Researcher: The target is a bacterial protein containing a phosphomevalonate dehydratase small subunit-like domain. Where does the helical minibinder sit on it?

Modeller: On a largely nonpolar patch of helices, bordered by strands and charged loops. All structures and changes in binding here come from computation, not measurement.

Researcher: The target sequence is: MIIQGKTVNAGVAEGEAIVTQMPFNFILDLDVHSGKVKSGHELKGQELTNKIFVFPTGRGSTWGALMAYESLLRGTFCKGMVCTEAEPVIGAVAIMLDVPMLHRLTVNPVEVIKTGDYVRMDATKGVVEVIKRV

The starting binder, our first reference, is: RSKFERAMEFMIELAKEEYYEKEGGSEELLEYFVSSAYFIARMAGVDYTYEEIRERFEEALSQ

Backbone model:
Amino acid sequence: MIIQGKTVNAGVAEGEAIVTQMPFNFILDLDVHSGKVKSGHELKGQELTNKIFVFPTGRGSTWGALMAYESLLRGTFCKGMVCTEAEPVIGAVAIMLDVPMLHRLTVNPVEVIKTGDYVRMDATKGVVEVIKRV
Amino acid sequence: RSKFERAMEFMIELAKEEYYEKEGGSEELLEYFVSSAYFIARMAGVDYTYEEIRERFEEALSQ
């Protein structure tokens, strides 16, 4: 399966997808030390580290940029982001932190990609490929 | 271009799309984009003031 989308920040990444249909707040939901999702979110206990994170949108938090930055410095951040619609803060964070990112895909990525799928994203060319389904 | 300038361009283009699609835009929407960009500037260590960033958005959104 190959899906096209609009580039937020160029780059290529591949790995295991972690997917949520629930909006994500990088302050409230991310433990930057472990890269794990905190209680209060449906992904609680799951790790974003070196995953392709697939989510609908952020929850409008400017402080989330600091959490993403701290997580990256610690080596616990995701390596690529695919979302339904990027908010200004998370898109700017992707650019500032050199994380490949796509949004506005031809199909809603949270509906067609599943946690555990192995995906390759080419945000330079604007495509996501599901290489291996769980 | 610097990473901050690329991030600014992304945020400005996003503002144009939402501002243009909404009739006349709103002060609340403008403040949302400007405050977001200002926060990113502080994170990046870039020495722009809130007013300088607001002017960039206003210029880009004007006819």

The first mutant has Phe4→Leu and Ala7→Lys in the binder's first helix. Phe4 grazes target Met96, and Ala7 nestles against target Ala92, Ile95 and Met96. What happens?

Modeller: Computed binding goes down sharply, and the mutant cannot be placed reliably. A long, charged lysine probably fits poorly in that nonpolar niche, though Leu4 may share the blame.

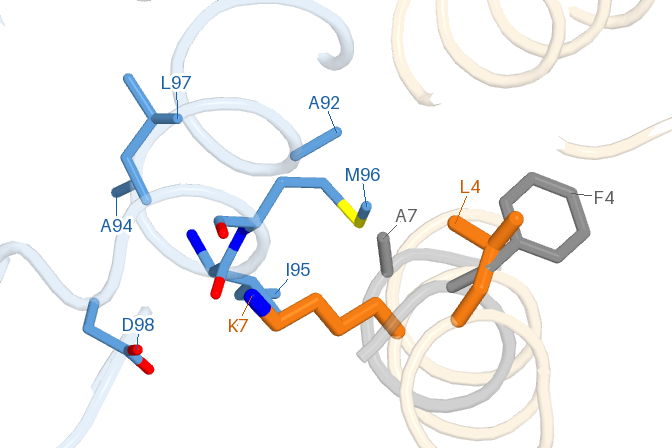
Ala7→Lys and Phe4→Leu, overlaid on the earlier pose near target Ala92, Ile95 and Met96, with old side chains gray, new ones orange and target residues blue. Here and below, any dashes link polar atoms that lie close in one sampled model; the text follows the consensus of the predictions, so the two can differ.

Researcher: What about Lys3→Arg with Phe39→Leu? Lys3 touches target Met96 and forms a salt bridge with Asp98. Phe39, in the binder's second helix, covers target Thr62, Trp63, Ala65 and Leu66.

Modeller: The pair is predicted to be tolerated, and the reference stays. Arg3 keeps the salt bridge and hydrogen-bonds to the target's Met96 backbone. Leu39 reaches only Thr62 and Trp63, but binder Met43 picks up Leu66, perhaps compensating.

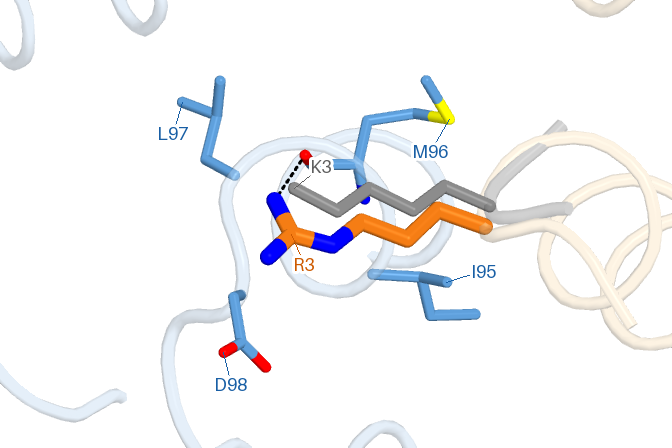
Lys3→Arg beside target Met96 and Asp98.

Researcher: Next are Lys3→Tyr, Leu14→Asp and Phe33→Met. Lys3 pairs with target Asp98, while Leu14 and Phe33 rest against target Pro88.

Modeller: This mutant ranks far lower. Tyr3 cannot form the salt bridge, and Asp14 brings negative charge close to target Glu85. Met33 still meets Pro88, but binder Met11 and Tyr32 lose it. Both poorer electrostatics and looser packing could contribute.

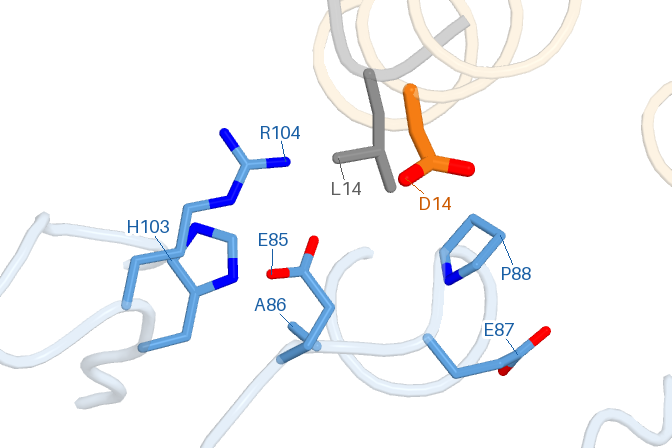
Leu14→Asp near target Glu85, Pro88 and Arg104.

Researcher: And Phe10→Asn with Glu17→Asp? Phe10 spans target Val8, Pro88, Gly91 and Ile95, and Glu17 makes salt bridges to target Lys6 and Arg104.

Modeller: The modelled interface deteriorates badly. Asn10 touches only Ile95, and Asp17 keeps only Arg104. A small amide probably leaves exposed the nonpolar surface that the ring covers.

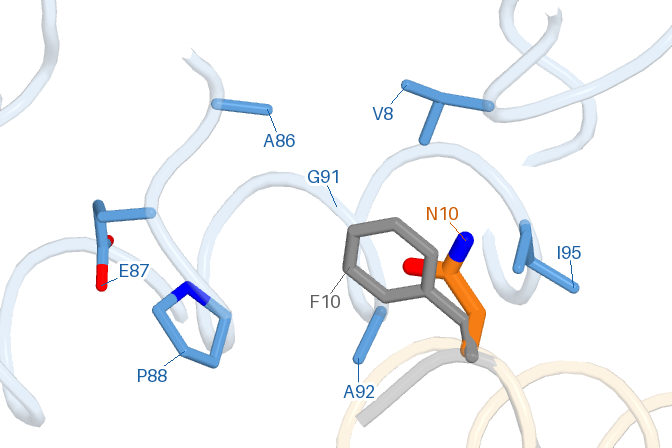
Phe10→Asn facing target Val8, Pro88, Gly91 and Ile95.

Researcher: Suppose we take Phe10→Leu and Leu14→Glu, where both original residues lie against target Pro88.

Modeller: The predicted effect is strongly negative. Leu10 keeps Gly91 and Ile95 but loses Val8 and Pro88. Glu14 gains a salt bridge to target Arg104, yet both it and binder Glu17 sit near target Glu85. Repulsion and reduced coverage may outweigh the new pairing.

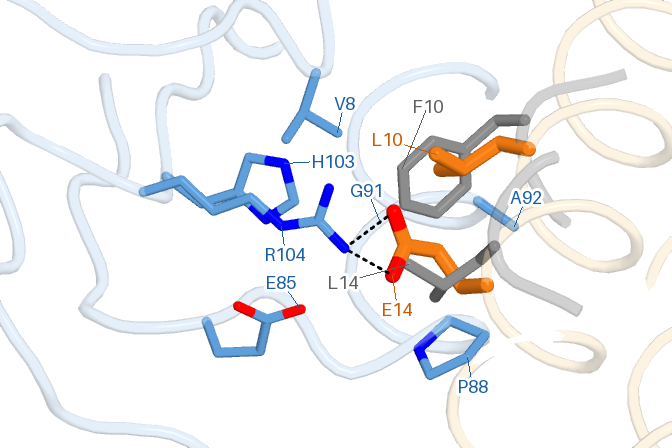
Phe10→Leu and Leu14→Glu near target Val8, Glu85, Pro88 and Arg104.

Researcher: How about Phe10→Trp and Ser36→Ile? Phe10 covers the patch from target Val8 to Ile95, while Ser36 only brushes target Thr62, Pro88 and Val89.

Modeller: Computed binding goes up, and this becomes the reference. Trp10 retains the phenylalanine's partners and adds target Ala86. Ile36 sits firmly against the residues serine only brushes, plausibly filling a nonpolar gap. This mutant alone cannot divide the credit.

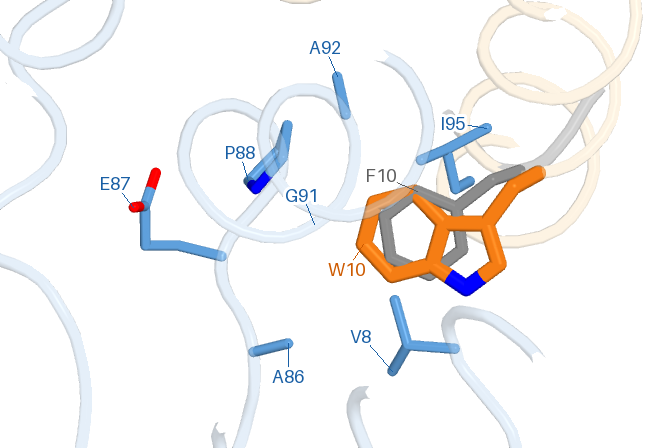
Phe10→Trp among target Val8, Ala86, Pro88, Gly91 and Ile95.

Researcher: On that background come Tyr20→Lys, Met43→Leu and Ala44→Phe. Tyr20 has no lasting contact, Met43 meets target Ala65 and Leu66, and Ala44 hardly reaches target Met96.

Modeller: The modelled interface improves, so all three carry forward into a new reference. Leu43 adds target Tyr69, and Phe44 lies against Tyr69, Met96 and Leu97. Lys20 makes no consistent contact. The gain probably comes from burying more hydrophobic surface at the end of the second helix.

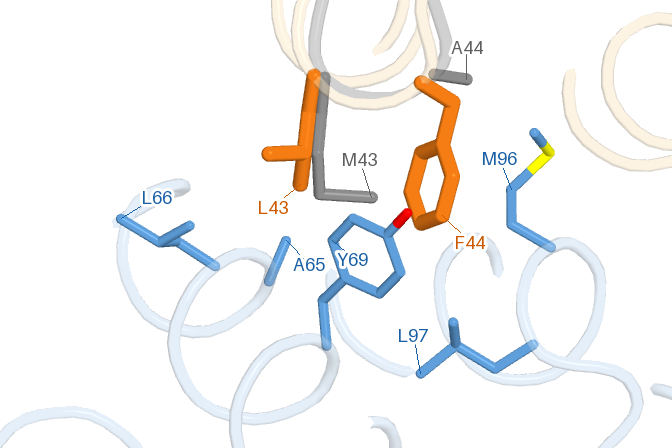
Met43→Leu and Ala44→Phe beside target Leu66, Tyr69, Met96 and Leu97.

Researcher: Now Trp10→Phe with Glu21→Ala. Trp10 reaches target Ala86 as well as Val8, Pro88, Gly91 and Ile95; Glu21 has no regular partner.

Modeller: Computed binding is essentially unchanged, and the reference stands. Phe10 gives up only Ala86, and Ala21 stays off the interface. Either ring seems adequate, which suggests that Ile36 supplies much of the earlier gain.

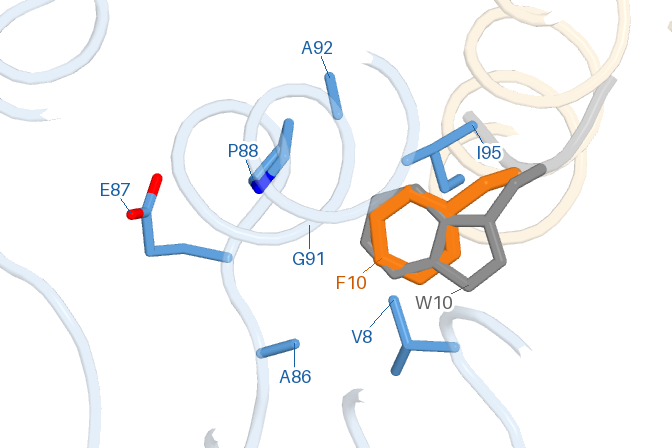
Trp10→Phe near target Val8, Ala86, Pro88 and Ile95.

Researcher: What of Phe33→Tyr and Ile40→Phe? Phe33 leans on target Pro88, and Ile40 on target Ala92 and Met96.

Modeller: The mutant ranks about level and is not adopted. Tyr33 keeps Pro88. Phe40 adds target Ala65, Val89 and Val93, while binder Lys3 loses its salt bridge. There appears to be room for a ring here, without a net benefit.

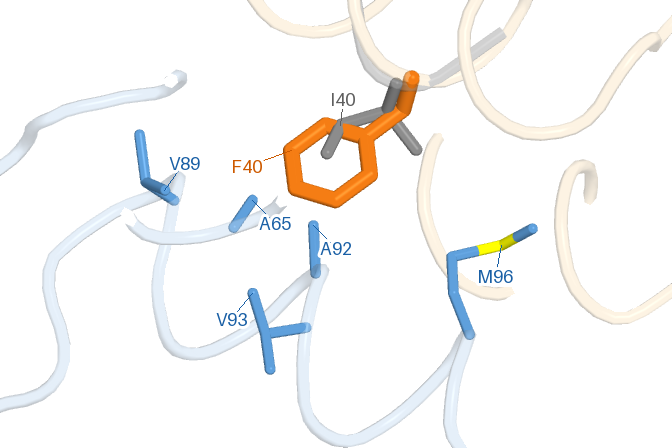
Ile40→Phe among target Ala65, Val89, Ala92, Val93 and Met96.

Researcher: Consider Ala7→Leu and Phe44→Met. Ala7 fits against target Ala92, Ile95 and Met96, and Phe44 against target Tyr69, Met96 and Leu97.

Modeller: They are predicted to be severely damaging. Leu7 loses Met96, while Met44 keeps only that residue. Both are hydrophobic, so shape is the likely problem: leucine may crowd a tight spot, and methionine lacks the ring's broad face.

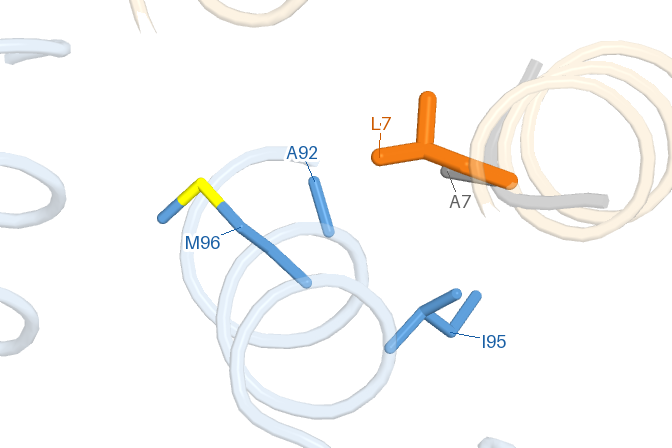
Ala7→Leu against target Ala92, Ile95 and Met96.

Researcher: Then Arg6→Glu, Ile40→Tyr and Phe44→His? Arg6 hydrogen-bonds to target Asn9 and touches Ile95. Ile40 meets target Ala92 and Met96, and Phe44 spans target Tyr69, Met96 and Leu97.

Modeller: Computed binding goes down a long way. Glu6 loses the hydrogen bond, and His44 retains only Met96. Tyr40 adds target Ala65 and Val93 and hydrogen-bonds to the Val89 backbone, but burying its hydroxyl may be costly. The smaller, more polar ring at position 44 is another suspect.

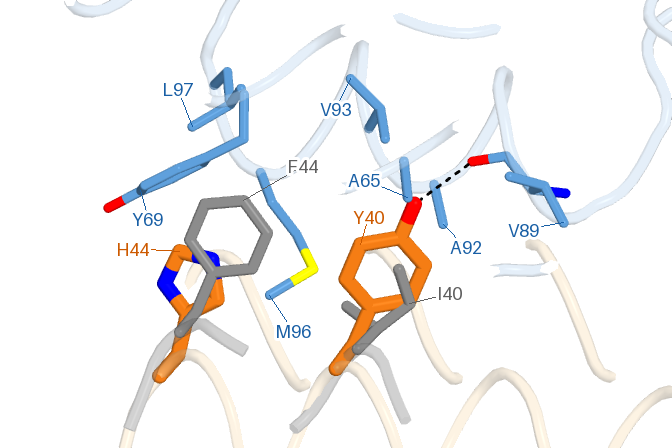
Ile40→Tyr and Phe44→His near target Tyr69, Val89, Met96 and Leu97.

Researcher: What do Lys3→Arg and Ala7→Ser do? Lys3 contacts target Met96 and Asp98, and Ala7 faces target Ala92, Ile95 and Met96.

Modeller: The mutant ranks much lower, although its contacts change little. Arg3 keeps the salt bridge and adds a backbone hydrogen bond, Ser7 keeps alanine's neighbours, and binder Ile40 loses Ala92. Since Arg3 is tolerated in an earlier mutant, suspicion falls on serine, which buries a hydroxyl and favors helices less.

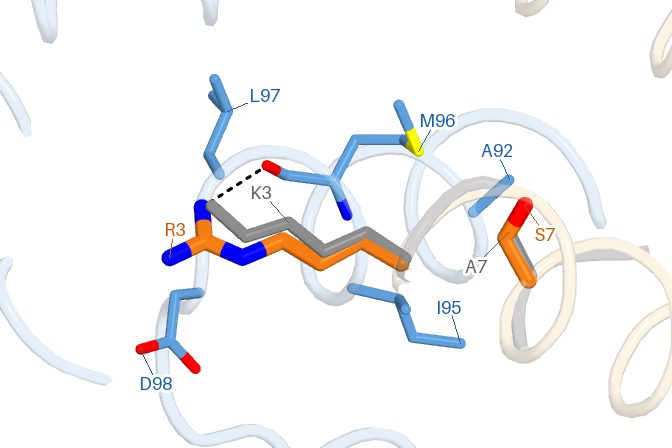
Lys3→Arg and Ala7→Ser beside target Ala92, Ile95, Met96 and Asp98.

Researcher: Take Phe4→Val, Ile36→Val and Phe39→Val. Phe4 now touches target Met96; Ile36 meets target Thr62, Pro88 and Val89; Phe39 meets target Thr62 and Trp63.

Modeller: The predicted effect is negative. Val4 and Val36 keep their partners, but Val39 loses Trp63, and binder Leu43 loses target Ala65 and Leu66. Smaller side chains probably loosen the fit, and valine is a modest helix former.

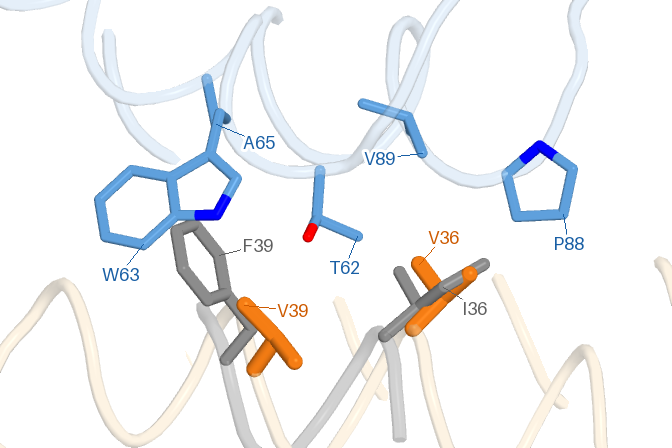
Ile36→Val and Phe39→Val near target Thr62, Trp63, Pro88 and Val89.

Researcher: And Arg6→Leu, Phe39→Thr and Ile40→Phe? Arg6 bonds to target Asn9, Phe39 lies on target Thr62 and Trp63, and Ile40 on target Ala92 and Met96.

Modeller: The predicted effect is neutral, so the reference holds. Leu6 loses the hydrogen bond and Thr39 loses Trp63, while Phe40 adds target Thr62, Ala65, Val89 and Val93. That broader coverage may offset the losses, or the lost contacts may matter little.

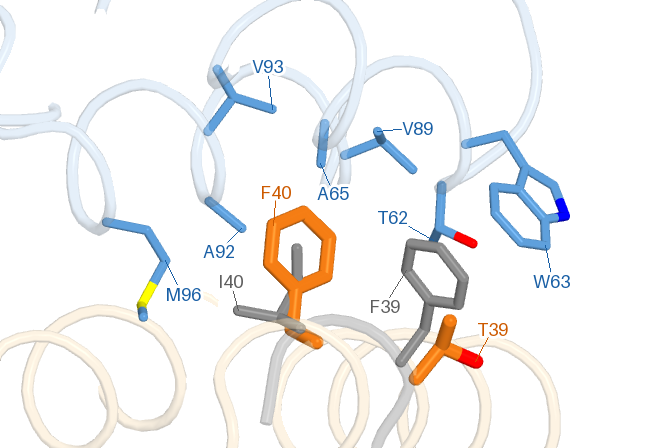
Ile40→Phe and Phe39→Thr near target Thr62, Trp63, Val89 and Val93.

Researcher: Next come Phe33→Tyr, Ile40→Leu and Phe44→Gln. Phe33 touches target Pro88, Ile40 target Ala92 and Met96, and Phe44 target Tyr69, Met96 and Leu97.

Modeller: The modelled interface deteriorates. Tyr33 still meets Pro88, but Leu40 and Gln44 each keep only Met96, and binder Lys3 loses its salt bridge. Thinner hydrophobic coverage is a likely cause, with Tyr69 and Leu97 again missing their aromatic partner.

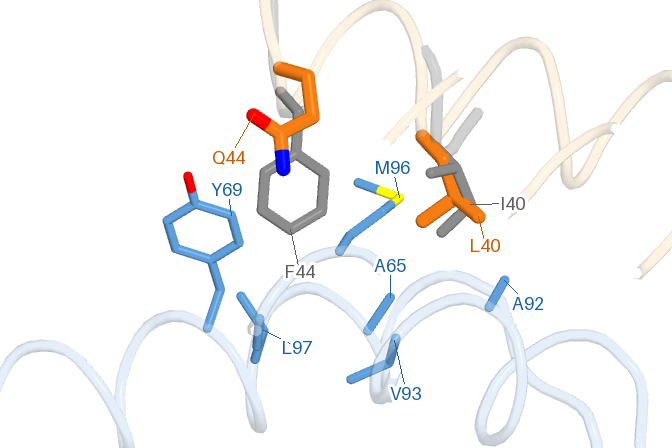
Ile40→Leu and Phe44→Gln near target Tyr69, Ala92, Met96 and Leu97.

Researcher: How do Leu14→Ile and Phe39→Leu fare? Leu14 rests on target Pro88, and Phe39 on target Thr62 and Trp63.

Modeller: Together they are predicted to be damaging. Ile14 leaves Pro88 and only skims target His103 and Arg104, while Leu39 keeps just Thr62. Other mutants tolerate smaller residues at position 39, so isoleucine's branching near the backbone may be the greater problem.

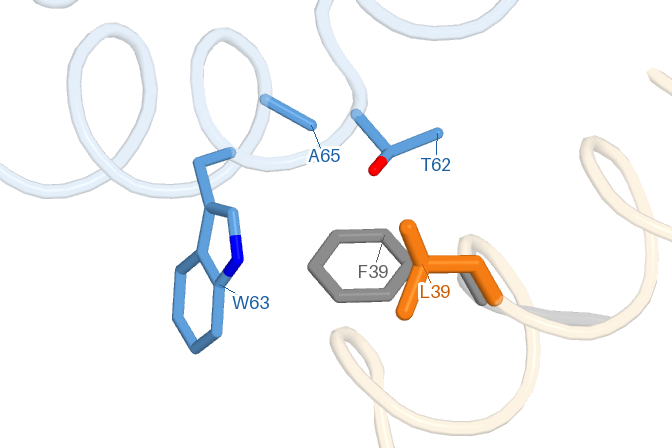
Phe39→Leu beside target Thr62, Trp63 and Ala65.

Researcher: What about Phe4→Leu with Val46→Ile? Phe4 contacts target Met96, which Val46, in a binder loop, scarcely reaches.

Modeller: Computed binding goes down steeply. Both new residues meet Met96 much as before, though binder Ala7 loses Met96 and Ile40 loses Ala92. These small shifts do not readily explain so large a drop.

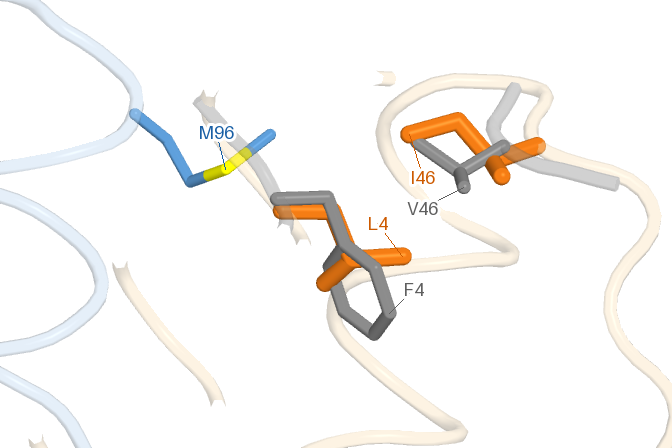
Phe4→Leu and Val46→Ile around target Met96.

Researcher: Which design comes out best overall?

Modeller: The one carrying Phe10→Trp, Tyr20→Lys, Ser36→Ile, Met43→Leu and Ala44→Phe. It ranks higher than the start, with a confidently predicted interface, though whether it really binds is unknown. Its sequence is: RSKFERAMEWMIELAKEEYKEKEGGSEELLEYFVSIAYFIARLFGVDYTYEEIRERFEEALSQ

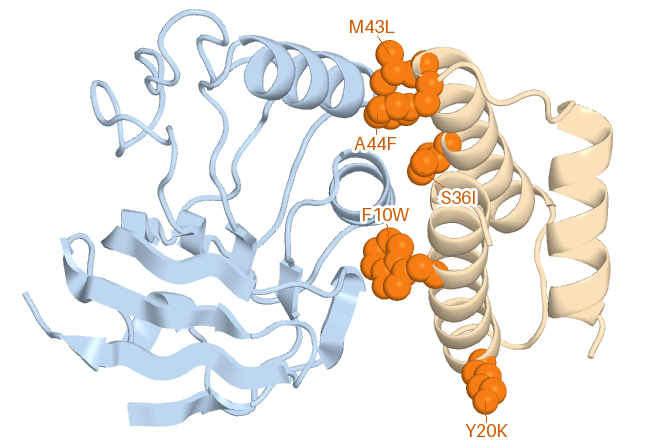
The final complex, with the target pale blue, the binder pale orange and side chains that differ from the start as orange spheres.

Researcher: So what does this target want from a binder?

Modeller: The predictions favor close hydrophobic coverage from target Pro88 to Met96, extending to Tyr69. On the binder's first helix, that means a small alanine at 7, phenylalanine or tryptophan at 10, and leucine at 14 against Pro88, with Phe4 and Met11 retained. On the second, it means isoleucine at 36, isoleucine or phenylalanine at 40, leucine at 43, and phenylalanine at 44 against target Tyr69, Met96 and Leu97.

At the rim, lysine or arginine at binder position 3 complements target Asp98, and binder Glu17 pairs with target Arg104. Positions 6, 33 and 39 appear more forgiving. The predictions argue against larger or polar residues at 7, losing the ring at 10, replacing Phe44 with smaller or more polar residues, and placing an acid at 14 near target Glu85. Because these substitutions all come in combinations, each single-position preference remains an inference.